How does a small protein hold on to a surface that is partly greasy and partly acidic? That was the problem posed by this site on a bacterial cupin type-2 domain-containing protein, where a helix mixed methionine, alanine and leucine with serines and carboxylates, and a neighboring loop offered backbone groups for hydrogen bonding.

The target sequence: MFKDDIKKLAKENDNFRKVLHTGEYSQVVLMSLLPGEEIGEEIHPQTDQILVFVDGEGEAVINGVSEKFEEHDSVFVPAGTKHNFINTGDEDLKLFTVYAPAHHPDGTIHKTKEDAEKAENEMELAQKSADDSLENM

The starting binder, an 89-residue miniprotein of three helices: SEEEIEREKKINDIALVQLAISMAEDGLEQAKDADNEKKIAKLKAQKAKLEQLLKKMELVFGEKDYEKFKGFRKEAMKAFKELVKIIRQ

Modelled complex:
Amino acid sequence: MFKDDIKKLAKENDNFRKVLHTGEYSQVVLMSLLPGEEIGEEIHPQTDQILVFVDGEGEAVINGVSEKFEEHDSVFVPAGTKHNFINTGDEDLKLFTVYAPAHHPDGTIHKTKEDAEKAENEMELAQKSADDSLENM
Amino acid sequence: SEEEIEREKKINDIALVQLAISMAEDGLEQAKDADNEKKIAKLKAQKAKLEQLLKKMELVFGEKDYEKFKGFRKEAMKAFKELVKIIRQ
Repeated sequence: MFKDDIKKLAKENDNFRKVLHTGEYSQVVLMSLLPGEEIGEEIHPQTDQILVFVDGEGEAVINGVSEKFEEHDSVFVPAGTKHNFINTGDEDLKLFTVYAPAHHPDGTIHKTKEDAEKAENEMELAQKSADDSLENM
Repeated sequence: SEEEIEREKKINDIALVQLAISMAEDGLEQAKDADNEKKIAKLKAQKAKLEQLLKKMELVFGEKDYEKFKGFRKEAMKAFKELVKIIRQ
């Protein structure tokens, strides 16, 4: 059983992304965005995502349509929906999010957005390098 | 020369397997921090497989048995791809 004060943990979290719990069918992730920072435009073809904003304010861009959000708002992003979330406030934006099913590797911690981008690029490069080596046989 | 290019490719393949082992070690640290026993077991098994293949590749590279090297390289890169899948779980 996983039980914790997720709202408190999200408020205290300073990592850009921290996977809190990975279940068989869902995953809870904490996020913190600096002022002006954004999660980045994404589409999750087979994963629904619920974002719950616990501190701060910002702008949700859903299929190119912008809508403001603030503390206590929640946004449901169905699978296959183009989305982005931007911290438009002057303070850190704190949230937790649930992916169904899980999206990030269990145990992931990205201290900064740059760390998150670097980690994904490194994984993609490693996959490509292994594929290229096999093709050179 | 052509021979120097082919040798360099094999050195690069060995370096890729060394990278894979380093990624397995990082993944183990992350899985242990998450207390993910199933992922830990999978990563340990994959790391051990890559370490054995690295030793075999290095041995046959030094012996210049490039036919055996080709075989171990194929196994190692498939194990590397499987490692990436496990890390992403």

All structures and binding effects described here were predicted by computer, and none was measured in a laboratory.

The binder laid its first and third helices along the target helix and reached over to the loop around the target's Asp106. Below, residues numbered above 100 belong to the target and the rest to the binder. Each mutant was made from, and compared with, the best design so far, called the template.

The first mutant carried R73A, in the third helix, where Arg73 had rested against the target's Met137. Taken on its own, R73A appeared to favor predicted binding strongly, and the mutant became the template. Ala73 only grazed Met137, so the gain probably came from removing a long, charged side chain that fitted poorly beside the methionine.

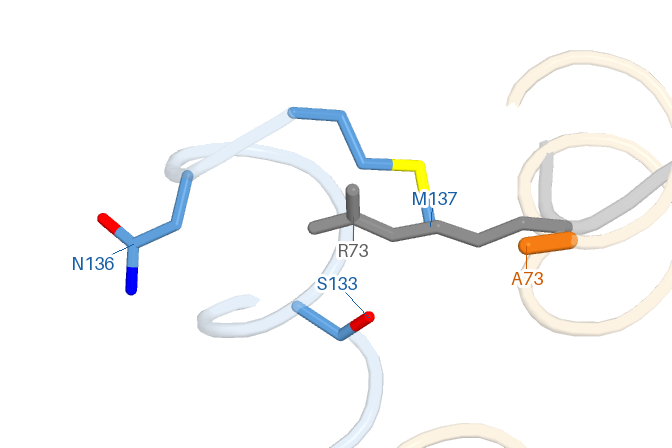
R73A near the target's Ser133, Asn136 and Met137, with the old side chain in gray, the new one in orange and target residues in blue. Dashes in these pictures mark polar contacts in a single prediction; the description keeps to bonds found in a majority of the models.

K39M and A73W came as a pair. Lys39, in the second helix, had lightly touched the target's Pro105 and Asp106, as Ala73 had Met137. This mutant's modelled grip on the target was far looser than before. It had no reliable placement, so its contacts were unknown. Crowding by tryptophan and loss of a positive charge near Asp106 were both plausible causes.

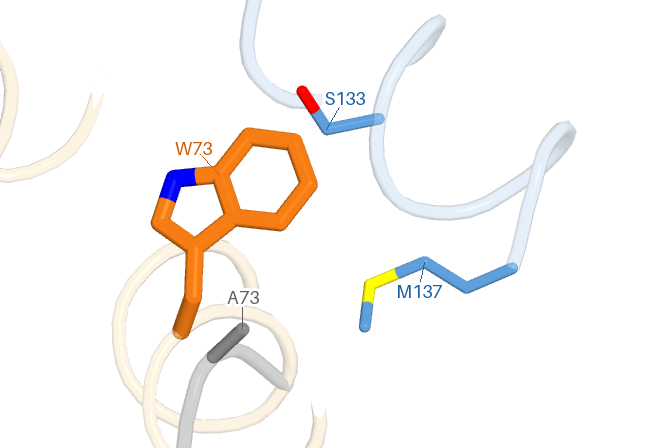
A73W beside the target's Ser133 and Met137.

A34Y changed a first-helix alanine at the fringe of the target's Asp106 and Gly107, while M77V shortened a third-helix methionine lying against Ala130, Ser133 and Leu134. Here's what the pair did to this binder: it sharply lowered predicted affinity. No dependable complex emerged. Valine may have been too short for that patch, though the bulky tyrosine could also have been responsible.

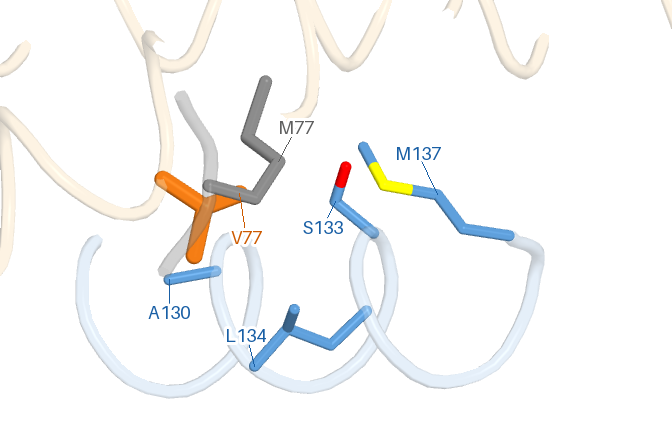
M77V with the target's Ala130, Ser133, Leu134 and Met137.

Near the end of the third helix, I87W replaced an isoleucine that leaned on the target's Met123. When it was introduced, the computed verdict for binding was impairment. Trp87 kept Met123 and also reached the target's Pro105, so the contacts did not explain the loss.

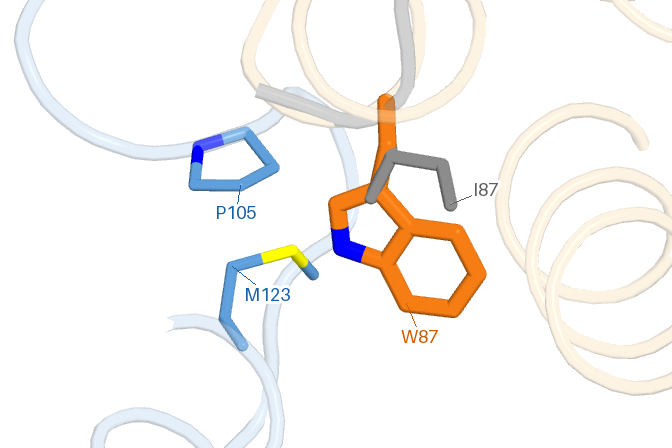
I87W alongside the target's Pro105 and Met123.

L16I swapped a first-helix leucine, seated against the target's Ser129, for its isomer. Predicted binding after L16I was worse than that of the template. Ile16 still met Ser129, and the binder's Val84 picked up the target's Gln127. Shape may have been the trouble, since isoleucine branches closer to the backbone and is somewhat less comfortable in a helix.

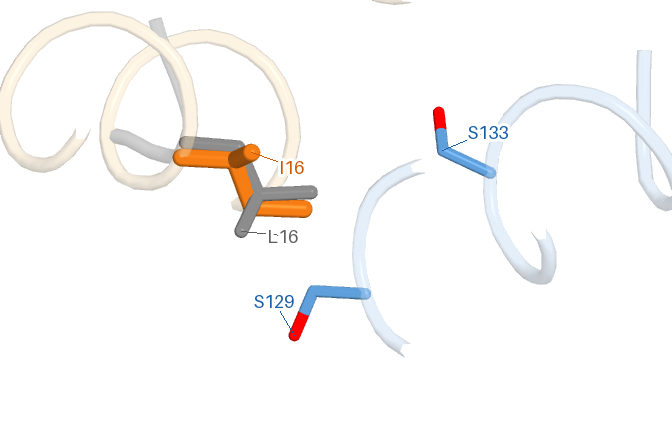
L16I next to the target's Ser129 and Ser133.

Another mutant combined M23V and Q89H. Met23, in the first helix, had covered the target's Met123 and Ala126, and the terminal Gln89 had shared a backbone-to-backbone hydrogen bond with Asp106. Taken together, the mutations appeared to disfavor modelled binding heavily, and the binder's position became uncertain. Histidine can make the same backbone bond, so suspicion fell on the loss of methionine's reach, but neither change was tested alone.

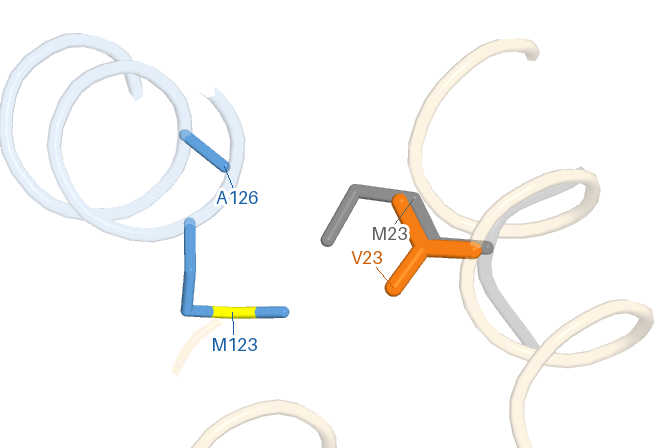
M23V with the target's Met123 and Ala126.

R88W replaced a third-helix arginine that formed a salt bridge with the target's Glu120 and lay against Met123. The mutant's predicted grip was much looser than before, and no trustworthy arrangement of the two chains was found. Arginine supplies both a hydrocarbon stem and a charged tip. Tryptophan could imitate only the greasy part, and its rigid ring may have fitted badly.

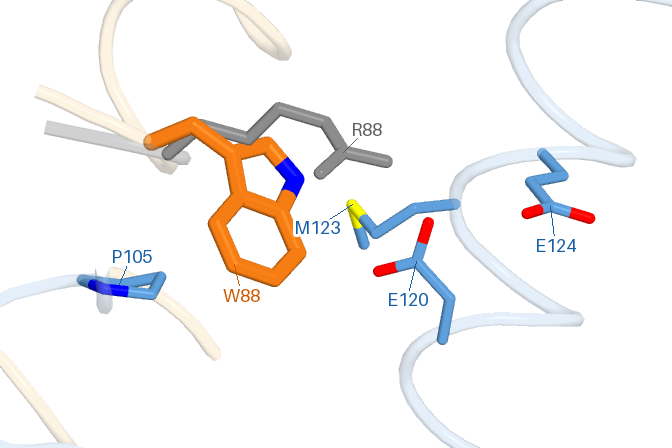
R88W, with the mutant laid onto the template's pose, among the target's Pro105, Glu120, Met123 and Glu124.

In the first helix, D13L removed an aspartate hydrogen-bonded to the target's Ser133. The mutation left computed affinity about unchanged, and the template was kept. Leu13 settled against the target's Met137 instead, apparently trading a polar contact for a nonpolar one of similar worth.

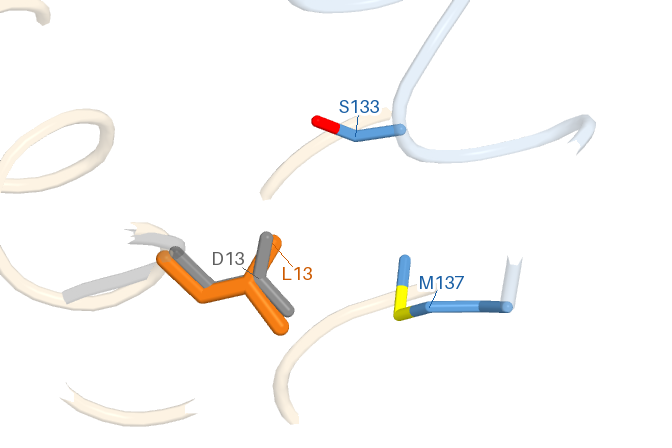
D13L near the target's Ser133 and Met137.

M77R put arginine in place of the methionine that spanned the target's Ala130, Ser133 and Leu134. The predicted verdict for binding was severe impairment. The mutant could not be placed with any assurance, and this time position 77 alone was responsible. Arginine had the length, but presumably brought its charge into a largely nonpolar patch where it could not stay well hydrated.

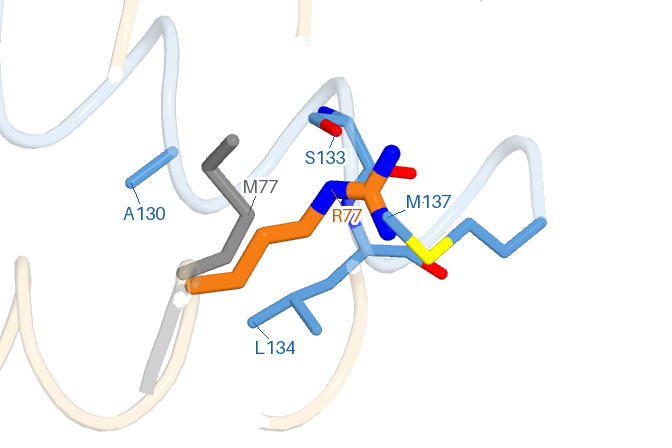
M77R, with the mutant overlaid on the template's pose, beside the target's Ala130, Ser133, Leu134 and Met137.

A34Y returned, now with K81V. Ala34 had skimmed the target loop, while Lys81, in the third helix, had touched the target's Ala130 and formed a salt bridge with Asp131. Expected binding was far worse than that of the template, with no credible bound structure. Losing the charge pair was one possible cause. Tyr34, present in a second poorly ranked mutant, was another.

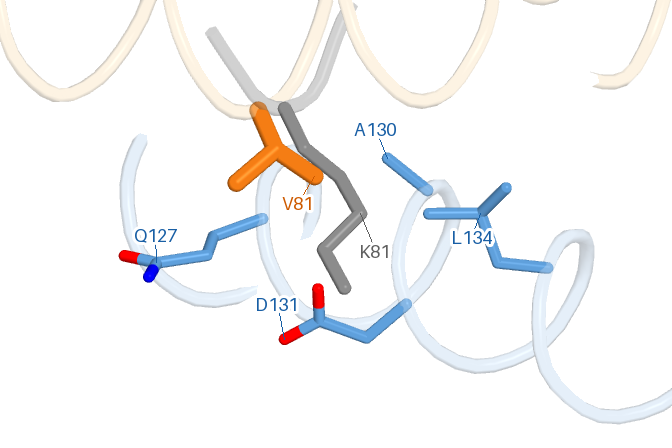
K81V among the target's Gln127, Ala130, Asp131 and Leu134.

E8Q and K39L each removed a charge. Glu8, in the first helix, had no consistent partner on the target, and Lys39 sat at the edge of Pro105 and Asp106. Together they appeared to disfavor predicted binding greatly, leaving the binding geometry unresolved. Both mutants with a nonpolar residue at position 39 had now fared badly, which hinted at a role for lysine near the acidic loop without isolating it.

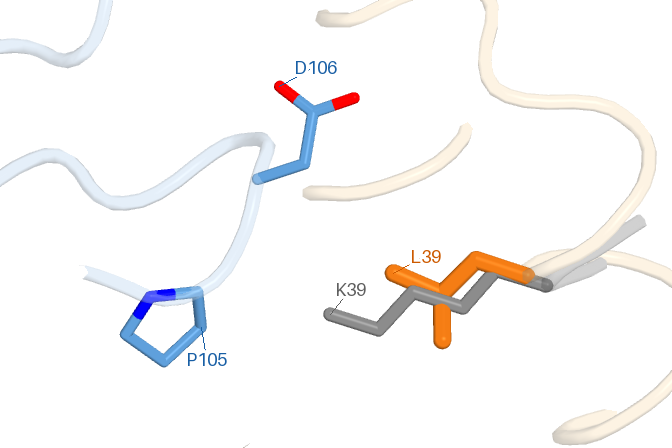
K39L by the target's Pro105 and Asp106.

K78R exchanged one positive residue for another where the third helix met the target's Leu134. The modelled grip was hardly tighter or looser than before, and the mutation was not kept. Arg78 lay on Leu134 too, suggesting that either hydrocarbon stem could do the job.

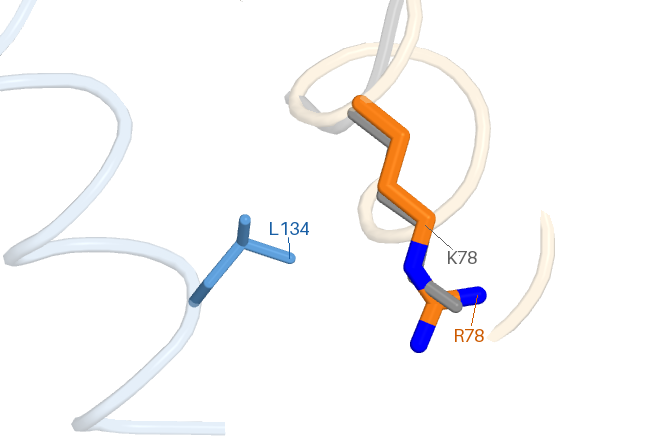
K78R beside the target's Leu134.

D13N and D33N turned two first-helix aspartates into amides. Asp13 had hydrogen-bonded to the target's Ser133, whereas Asp33 had made no lasting contact. Here's what the pair did: it raised predicted affinity, and both mutations joined R73A in the template. Asn13 kept the bond to Ser133, and Asn33 brushed the target's Ile109. Shedding negative charge near an acidic surface may have helped, although the two contributions could not be separated.

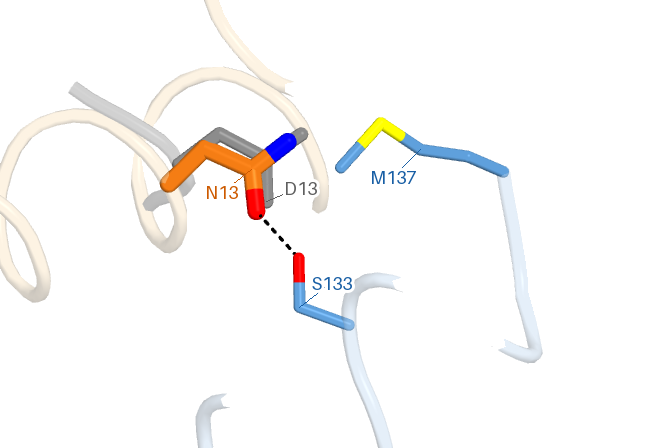
D13N with the target's Ser133 and Met137.

N13T then replaced the asparagine bonded to the target's Ser133. The computed verdict was essentially no change, so Asn13 stayed. Thr13 scarcely reached Ser133, the binder's Lys9 gained a hydrogen bond to the backbone of the target's Asn136, and Lys78 left Leu134. As with leucine at this position, the bond to Ser133 seemed replaceable.

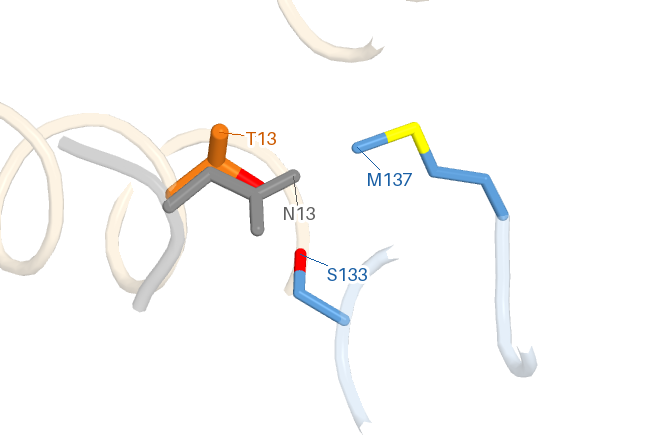
N13T next to the target's Ser133 and Met137.

A73L enlarged the alanine that, in this template, sat against the target's Met137. Predicted binding after A73L was worse than that of the template. Leu73 also contacted Met137, while the binder's Lys78 lost Leu134. Alanine had now outranked both a charged and a nonpolar larger residue, which suggested that size mattered here.

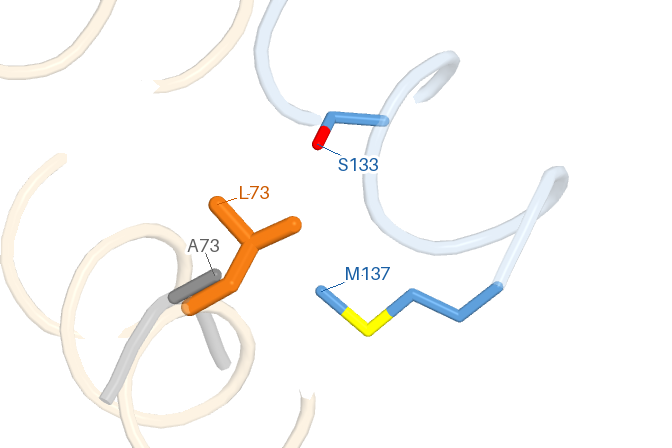
A73L alongside the target's Ser133 and Met137.

Q30S shortened a first-helix glutamine lying across the target's Gly107 and Thr108. Taken on its own, Q30S appeared to be binding-neutral in the prediction, and it was not carried forward. Ser30 made only glancing contact with Asp106 and Gly107, implying that glutamine's closer fit to the loop added little overall.

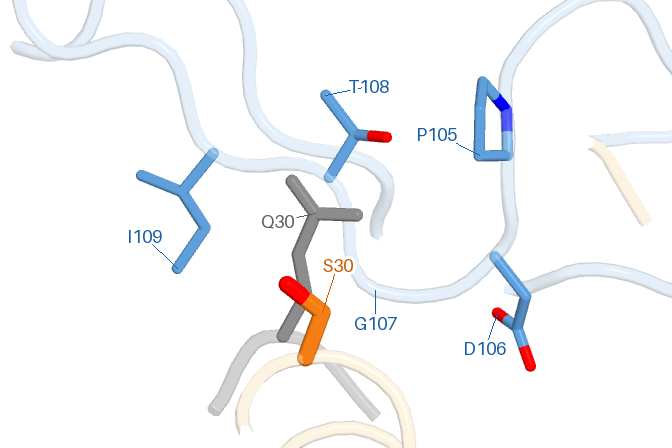
Q30S and the target loop from Pro105 to Ile109.

K81Y placed an aromatic ring where lysine had paired with the target's Asp131. The mutant's expected grip was far looser than before. Yet Tyr81 pressed against Ala130, Asp131 and Leu134 and hydrogen-bonded to both the backbone and side chain of Asp131, while the binder's Lys78 came off Leu134. These new contacts apparently could not make up for the salt bridge, a reading that also fitted the mutant containing K81V.

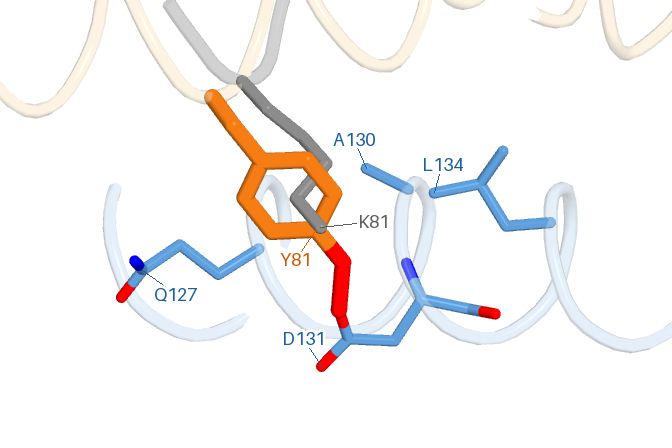
K81Y with the target's Gln127, Ala130, Asp131 and Leu134.

F80V trimmed a third-helix phenylalanine that rested on the target's Ala126 and Ala130. The mutation raised modelled affinity and entered the template. Val80 kept both alanines, the binder's Leu16 now reached them too, and Met23 gained the target's Glu122, although Ala73 slipped off Met137. Removing the ring probably let the first helix settle closer to the target.

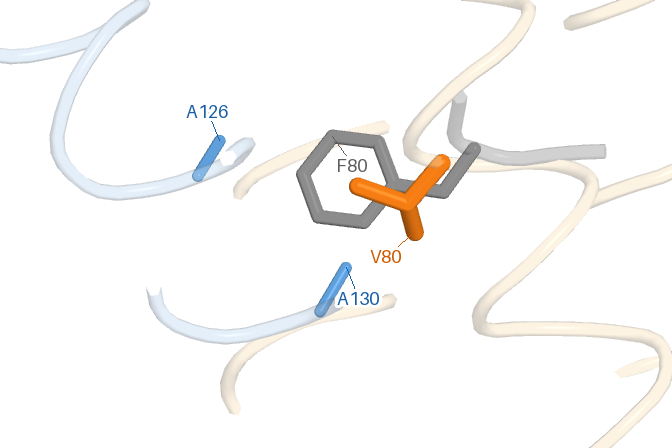
F80V facing the target's Ala126 and Ala130.

V80M put a longer, flexible side chain in place of the valine on those two alanines. With V80M introduced, the predicted verdict for binding was impairment. Met80 held only Ala126, and Leu16 lost its contacts with both alanines. Like phenylalanine, methionine seemed to keep Leu16 from closing in.

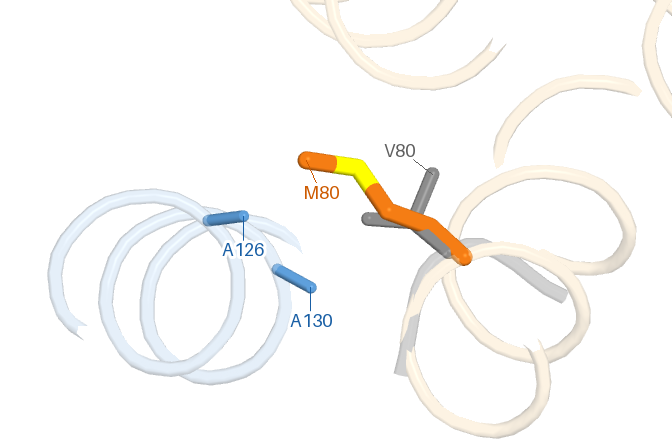
V80M facing the target's Ala126 and Ala130.

The best design overall therefore carried D13N, D33N, R73A and F80V. Its predicted binding ranked far above that of the starting binder, and its interface was modelled with confidence.

Its sequence: SEEEIEREKKINNIALVQLAISMAEDGLEQAKNADNEKKIAKLKAQKAKLEQLLKKMELVFGEKDYEKFKGFAKEAMKAVKELVKIIRQ

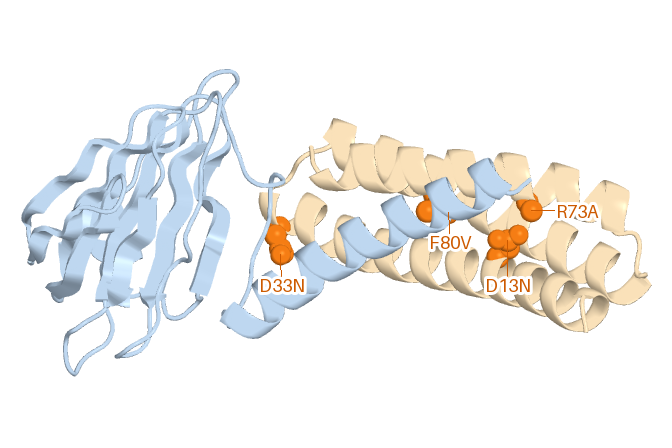
The whole final complex, with the target in pale blue, the binder in pale orange and the side chains that differ from the start as orange spheres.

What the predictions favored against this target was a close-fitting nonpolar core along its helix. The binder's Met77 covered the target's Ala130, Ser133 and Leu134, and Met23 covered Glu122, Met123 and Ala126, though Met23 was never changed alone. Leucine was preferred to isoleucine at position 16, against Ala126, Ser129 and Ala130. Beside these residues, small side chains did best: alanine at position 73 and valine at 80.

Around that core, the predictions favored positive partners for the target's acids, with Lys81 on Asp131 and Arg88 on Glu120. Less certain evidence, from paired mutations, supported keeping Lys39 and a small Ala34 near Asp106 and neutralizing the aspartates at 13 and 33. Positions 13, 30 and 78 tolerated the single substitutions tried. The changes to avoid were extra bulk at 73, 80 or 87, a positive charge at 77, and giving up either salt bridge, even for a ring that touched more of the target.